How can a binder cover a helical surface where leucines, valines and alanines lie among glutamines and charged side chains? Nonpolar groups favor burial, while polar ones need water or a partner. That is the problem posed by this target, a YbaB/EbfC family nucleoid-associated protein from Micromonosporaceae.

The target sequence used is: MSINQEQLNHLRQQALALQAEVANVQEAMNATEVTGVAADGQVTVTMTAAGEFLSVHLDPNVLEDNPADEVEALILAALRDATAQLKDHAAQRTGAISSVLDRLRAS

The starting design, a 91-residue minibinder that meets it with two helices, is: DEESEEEEEEEKEEVEELLEQIIRMFGFLARFFGNFGDDETTDFFRRIYEFFMELLEDLAELVDDEEAEEIERVKEAIEEEYEEFLEARRR

Predicted structure:
């Protein structure tokens, strides 16, 4: 194996190590569900950490007790709560990728 | 000769596979970090960009002129995507 082939293999292994972590992050985000809540859980929105919306649930009392504009505000509040949880998951996954990147740059 | 041609073709395939892999990873990471608009994730993605550009420069030193030209085209594509990422941040 020539020196160029050893260096090529080294570059390939660096790319593969990063790819493995990227794939782990993508799978983890697709598999993680977050639920945003409003009105003490009477309004909920569920989505994956990758941003796929799964469901919206409204307690029947919400529709009975509130005009449409208040229901709209509650749904938006639940969406914002879900989005805040997505940021937490993204921050956690950024750390994992950063750790791999730091290791590859040090070597 | 036939042995030399086989080794050259294998190396070329390995380089092409690596380039495709880099393009796919960078595209995913750009979209992933593009969903978050804070300064910390922007700085982190800049580090990823620099890592891939350095890797591509190192790779270009190991290959023939034809492959080096392809690597340069990949670098330009990644630079363009990175600039688009930065533009989205300023909005």

All structures and effects on binding here are a prediction model's presumably reasonable guesses, not measurements. Each step makes replacements in the best binder so far, called the parent.

## Step 1

E14, in binder helix 1, hydrogen-bonds to target Q5 and forms a salt bridge with target R12, while L55, in helix 2, grazes target L11. Does the E14->Q + L55->I variant bind more tightly than the parent?

No, it is predicted to bind about as tightly, and the parent stays. Uncharged Q14 keeps the hydrogen bond but only rests against R12, and I55 makes marginal contact. The salt bridge seems dispensable.

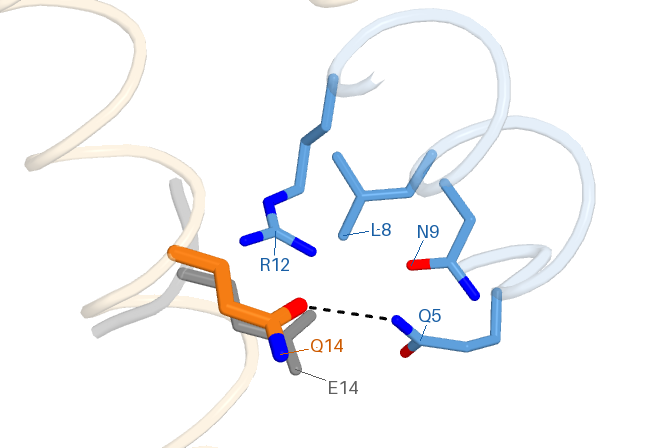
E14->Q near target Q5 and R12, with the old side chain gray, the new one orange and target residues blue. Dashes in these pictures mark polar contacts in a single prediction; the discussion ignores those that don't recur across predictions.

## Step 2

F33, in helix 1, rests on target T94, and L62, in helix 2, on target N4, Q7 and L8. Does F33->W + L62->Y strengthen binding?

No, predicted binding stays about the same, so neither is kept. W33 meets target V25 instead, and Y62 loses L8. The larger rings appear merely to redistribute contacts.

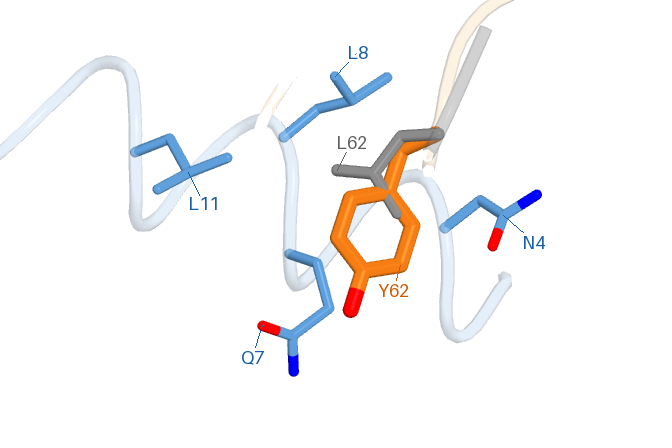
L62->Y beside target N4, Q7, L8 and L11.

## Step 3

In helix 2, F44 covers target T94, I97, S98 and L101, while I48 brushes target I97 and L101. Should I expect F44->M + I48->E to boost binding?

No, expect a decline, and the parent stands. M44 retains only T94, and E48 presses against L101. A carboxylate on this nonpolar patch probably pays for shedding water, though the two effects cannot be separated.

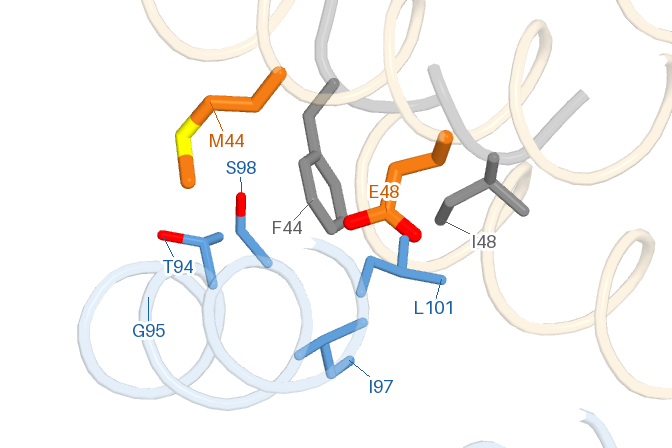
F44->M + I48->E facing target T94, I97, S98 and L101.

## Step 4

E11, in helix 1, hardly reaches target L8, which binder L62 touches along with target N4 and Q7. Does the E11->R + L62->Y variant bind more tightly?

No, its modelled binding is about as tight, and it is set aside. R11 reaches L8 and Y62 adds target L11, but binder V15 loses L8, so gains and losses may cancel.

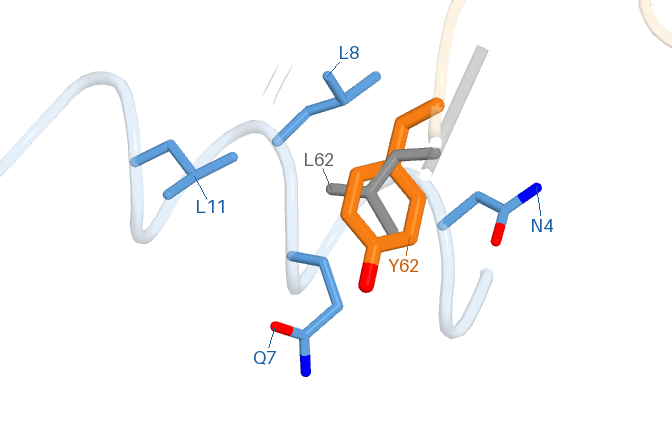
L62->Y among target N4, Q7, L8 and L11.

## Step 5

F28, in helix 1, lies against target V22 and Q26. R47, in helix 2, hydrogen-bonds to target S98 and pairs with target D102. Does F28->Q + R47->N strengthen binding?

No, computed binding is much the same, and the parent remains. Q28 nearly leaves the interface, and N47 makes a backbone hydrogen bond with target R105. A new salt bridge from binder D38 to target R93 may offset the losses.

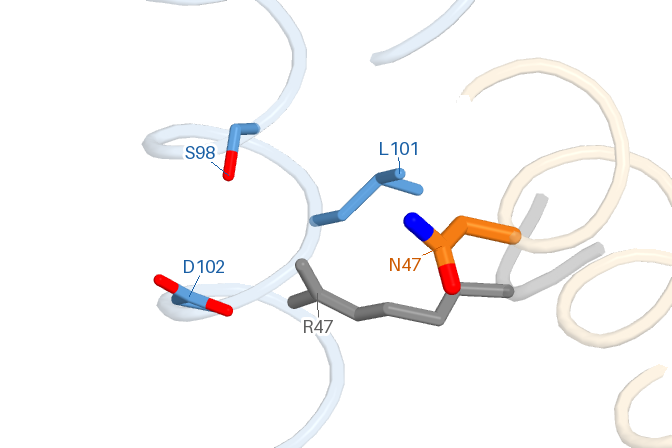
R47->N near target S98, L101 and D102.

## Step 6

Binder E11 skims target L8, and binder L62 sits against target N4, Q7 and L8. Should I expect E11->Q + L62->A to boost binding?

No, expect little change, so neither carries forward. Q11 touches target I3, while A62 keeps Q7 and forms a backbone-to-backbone hydrogen bond with N4. Position 62 apparently needs little bulk.

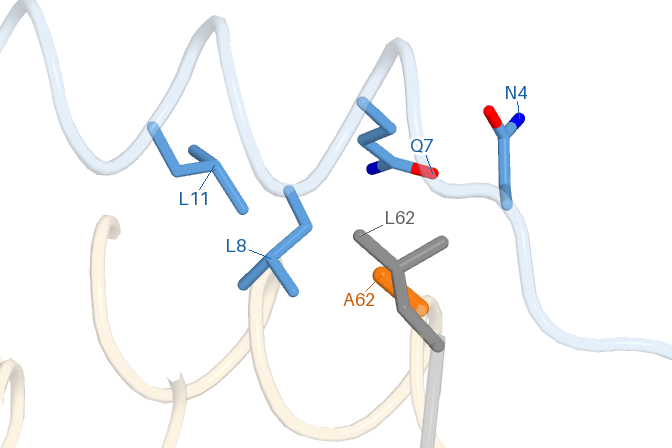
L62->A beside target N4, Q7, L8 and L11.

## Step 7

In helix 1, binder L18 leans on target R12, and Q21 touches and hydrogen-bonds to target Q19. Does the L18->F + Q21->M variant bind more tightly?

No, the prediction is about level, and the parent stays. F18 spreads over target L11, R12 and A15, and M21 over target A15, L16 and Q19. Losing the hydrogen bond, and binder V15's contact with target L8, may balance the wider coverage.

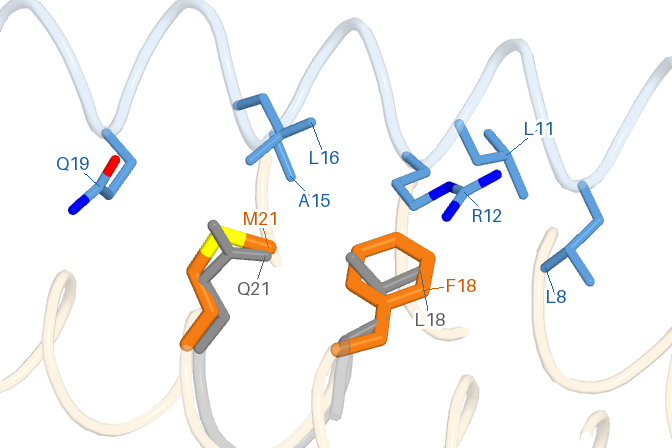
L18->F + Q21->M along target L11, R12, A15, L16 and Q19.

## Step 8

F32, in helix 1, contacts target V25 and M29, while binder F44 spans target T94, I97, S98 and L101. Does F32->L + F44->Y strengthen binding?

No, predicted binding hardly moves, and the pair is dropped. L32 meets target M29, A90 and T94, and Y44 keeps only S98. Binder L29 and I48 take up I97 and L101 respectively, perhaps covering for the old ring.

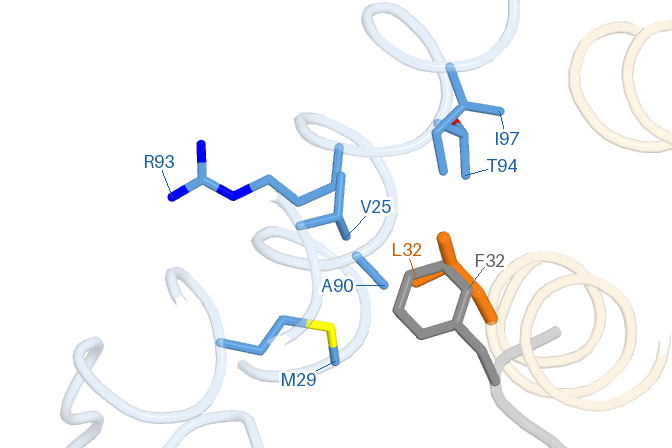
F32->L among target V25, M29, A90 and T94.

## Step 9

L29, in helix 1, rests on target V22, and binder L55 just reaches target L11. Should I expect L29->M + L55->N to boost binding?

No, expect weaker binding, so the parent is retained. M29 adds target L18 and N55 meets L11, but the binder shifts, separating its M25 from target L18 and its F33 from target T94. A polar amide against leucine may be unfavorable, though either replacement could be responsible.

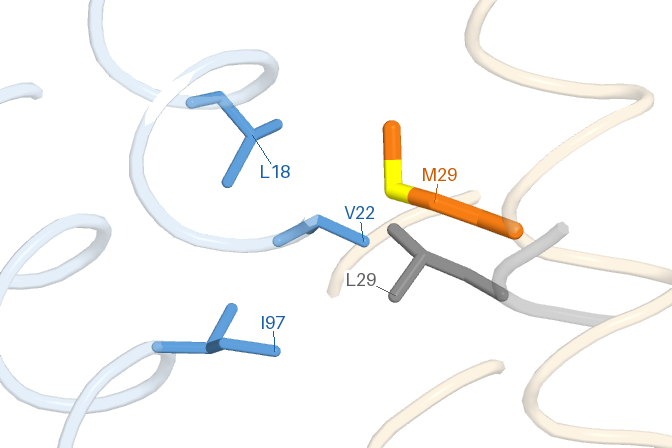
L29->M near target L18, V22 and I97.

## Step 10

Binder F32 lies on target V25 and M29, and binder R47 makes polar links to target S98 and D102. Does the F32->Y + R47->L variant bind more tightly?

No, it is modelled as about equally tight and is not kept. Y32 adds target A90 and R93 and hydrogen-bonds to target H89. L47 exchanges arginine's links for a backbone hydrogen bond with target R105, possibly cancelling any gain.

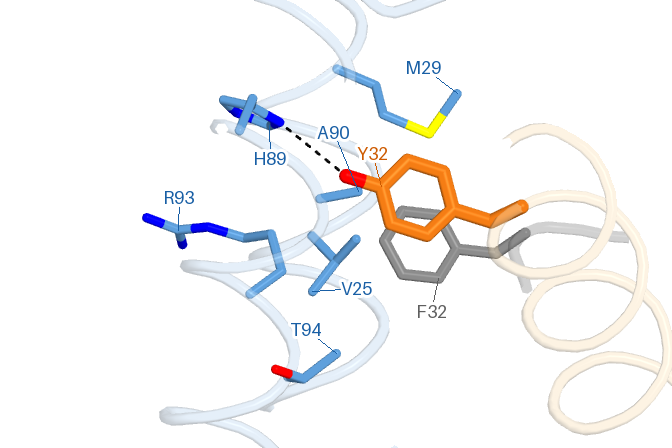
F32->Y among target V25, M29, H89, A90 and R93.

## Step 11

F36, in helix 1, touches target K87 and A90, one turn from where binder F32 meets target V25 and M29. Does F32->Y + F36->L strengthen binding?

No, computed binding stays about the same, leaving the parent in place. Y32 keeps the old ring's partners, while L36 holds only A90. The K87 contact seems to matter little.

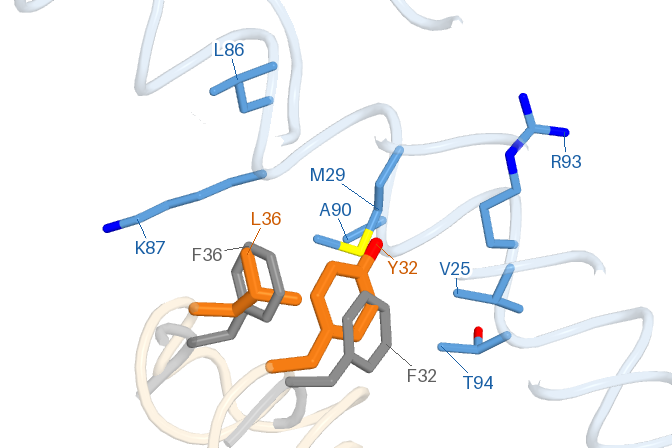
F32->Y + F36->L near target V25, M29, K87 and A90.

## Step 12

Binder E11 makes only glancing contact with target L8, while binder F32 sits on target V25 and M29. Should I expect E11->F + F32->Y to boost binding?

Yes, a boost is predicted, and this variant becomes the parent. F11 covers target N4, Q5 and L8, and Y32 adds target A90, although binder Q21 loses its hold on target Q19. A ring may shield L8 better than glutamate, arginine or glutamine can. Y32 brings no gain in its earlier pairings, but neither replacement is tested alone.

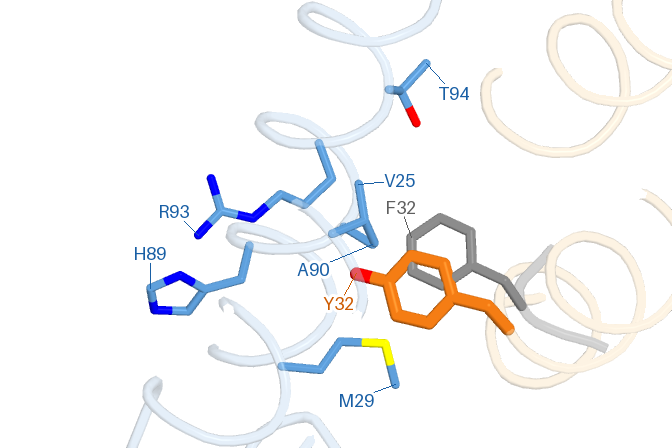
F32->Y beside target V25, M29 and A90.

## Step 13

Binder Q21 now only brushes target A15, L16 and Q19, while binder F44 still covers target T94, I97, S98 and L101. Does the Q21->L + F44->V variant bind more tightly?

Yes, it is predicted to bind more tightly, and both replacements carry forward. L21 settles against Q19. V44 keeps just T94, but binder I48 meets I97 and binder R47 meets L101. Leucine may serve better than an amide that has lost its hydrogen bond, and the smaller valine may let its neighbors approach.

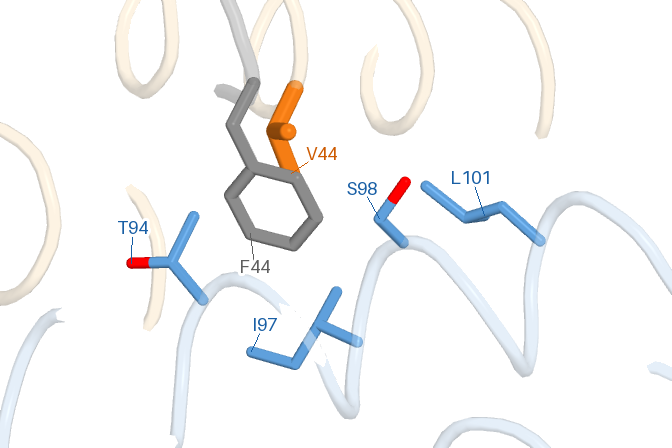
F44->V facing target T94, I97, S98 and L101.

## Step 14

Binder L29 touches target V22, and D58, in helix 2, touches target L11. Does L29->F + D58->G strengthen binding?

No, modelled binding is about unchanged, and the parent stays. F29 adds target L18 and I97, while G58 almost loses L11. Glycine's tendency to loosen helices may offset the extra packing.

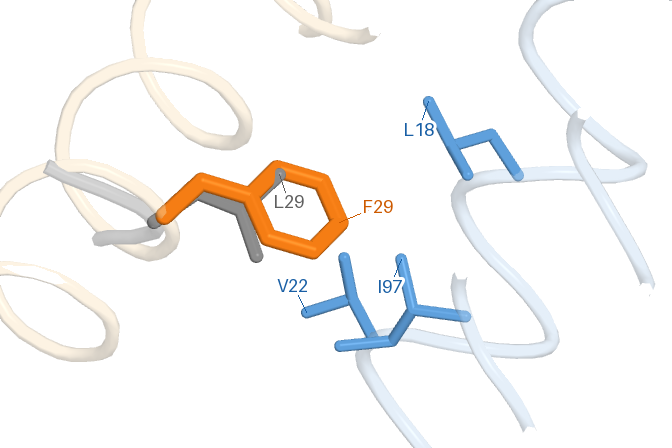
L29->F among target L18, V22 and I97.

## Step 15

In helix 2, V44 contacts target T94 and F52 contacts target L18. Should I expect V44->S + F52->M to boost binding?

No, expect a decline, so neither is kept. S44 hydrogen-bonds to target S98, and M52 scarcely reaches L18. The new polar bond probably fails to repay the nonpolar packing lost across both positions.

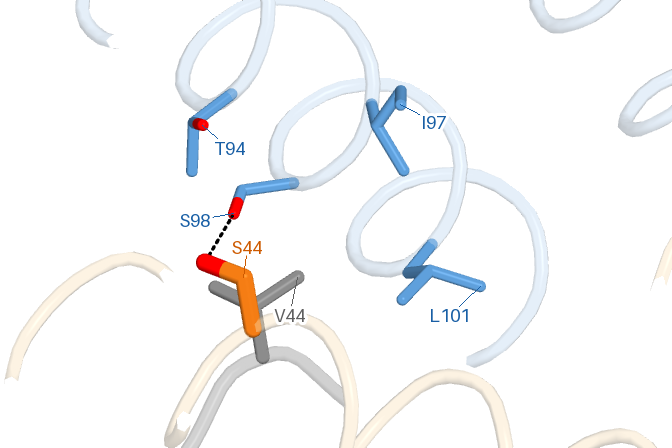
V44->S near target T94, I97, S98 and L101.

## Step 16

F51, within helix 2, bridges target Q14, L18, L101 and L104. Binder L62 touches target N4, Q7 and L8, with a backbone hydrogen bond to N4. Does the F51->P + L62->Y variant bind more tightly?

No, it is predicted to bind far less tightly, and the parent stands. The binder cannot be placed reliably, so there are no new contacts to interpret. Y62 is tolerated in earlier pairings, so suspicion falls on proline, which removes the bridging ring and tends to break helices, though it is not tested alone.

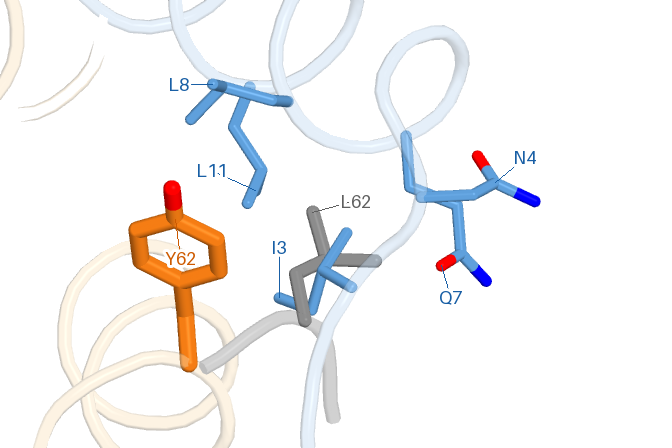
L62->Y with target N4, Q7, L8 and L11.

## Step 17

In helix 2, E40 has no lasting contact with the target, and D58 rests on target L11. Does E40->R + D58->R strengthen binding?

Yes, predicted binding strengthens, and both are kept. R40 lies against target D88 and A91 and forms a salt bridge with D88, while R58 stays on L11. Binder T41 gains target A90, though binder R47 loses its hydrogen bond to target S98. Charge reversal plausibly turns repulsion from D88 into attraction, and arginine's long stem may suit L11, but their shares are unknown.

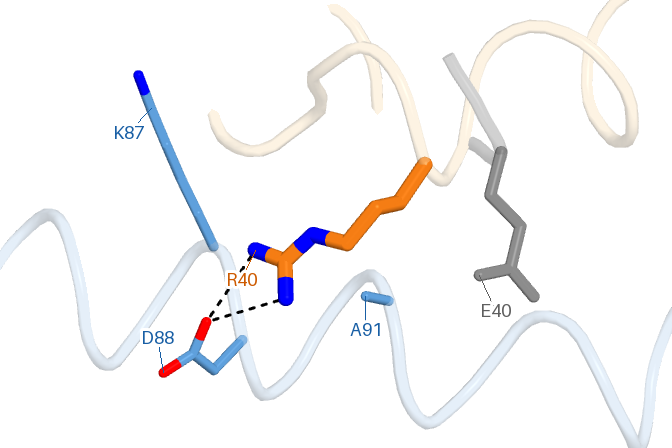
E40->R near target K87, D88 and A91, with the old binder laid onto the new pose.

## The resulting design

The best design overall carries E11->F + Q21->L + F32->Y + E40->R + F44->V + D58->R. It is predicted to bind far better than the starting design, with a confidently modelled interface.

Its sequence is: DEESEEEEEEFKEEVEELLELIIRMFGFLARYFGNFGDDRTTDVFRRIYEFFMELLERLAELVDDEEAEEIERVKEAIEEEYEEFLEARRR

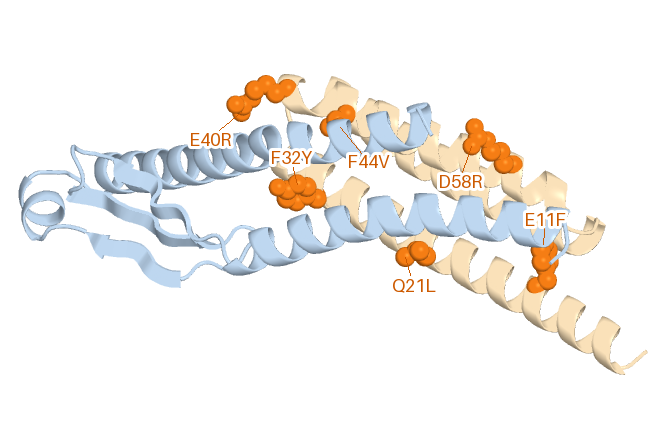
The whole final complex, with the target pale blue, the binder pale orange and side chains that differ from the start as orange spheres.

## What does this target want from a binder?

The predictions favor a long nonpolar face across two intact helices. On helix 1, F11 and V15 cover target L8, L21 meets target Q19, and M25, F28, L29 and Y32 follow the target from A15 to M29. On helix 2, a compact V44 and I48 cover the area around target T94 and I97, while aromatic F51 and F52 meet target L18, with F51 also reaching target L101 and L104.

Positive charge is favored opposite the target's acids, with binder R40 at D88 and R47 at D102, although R47 appears replaceable. Position 62 accepts small or large side chains, and extra contact alone often brings no predicted gain.

Because replacements come in pairs, the cautions are inferences. The predictions favor keeping acid out of position 48, avoiding small polar side chains at 44 and 55, preserving the ring at 52 and, above all, keeping proline out of position 51.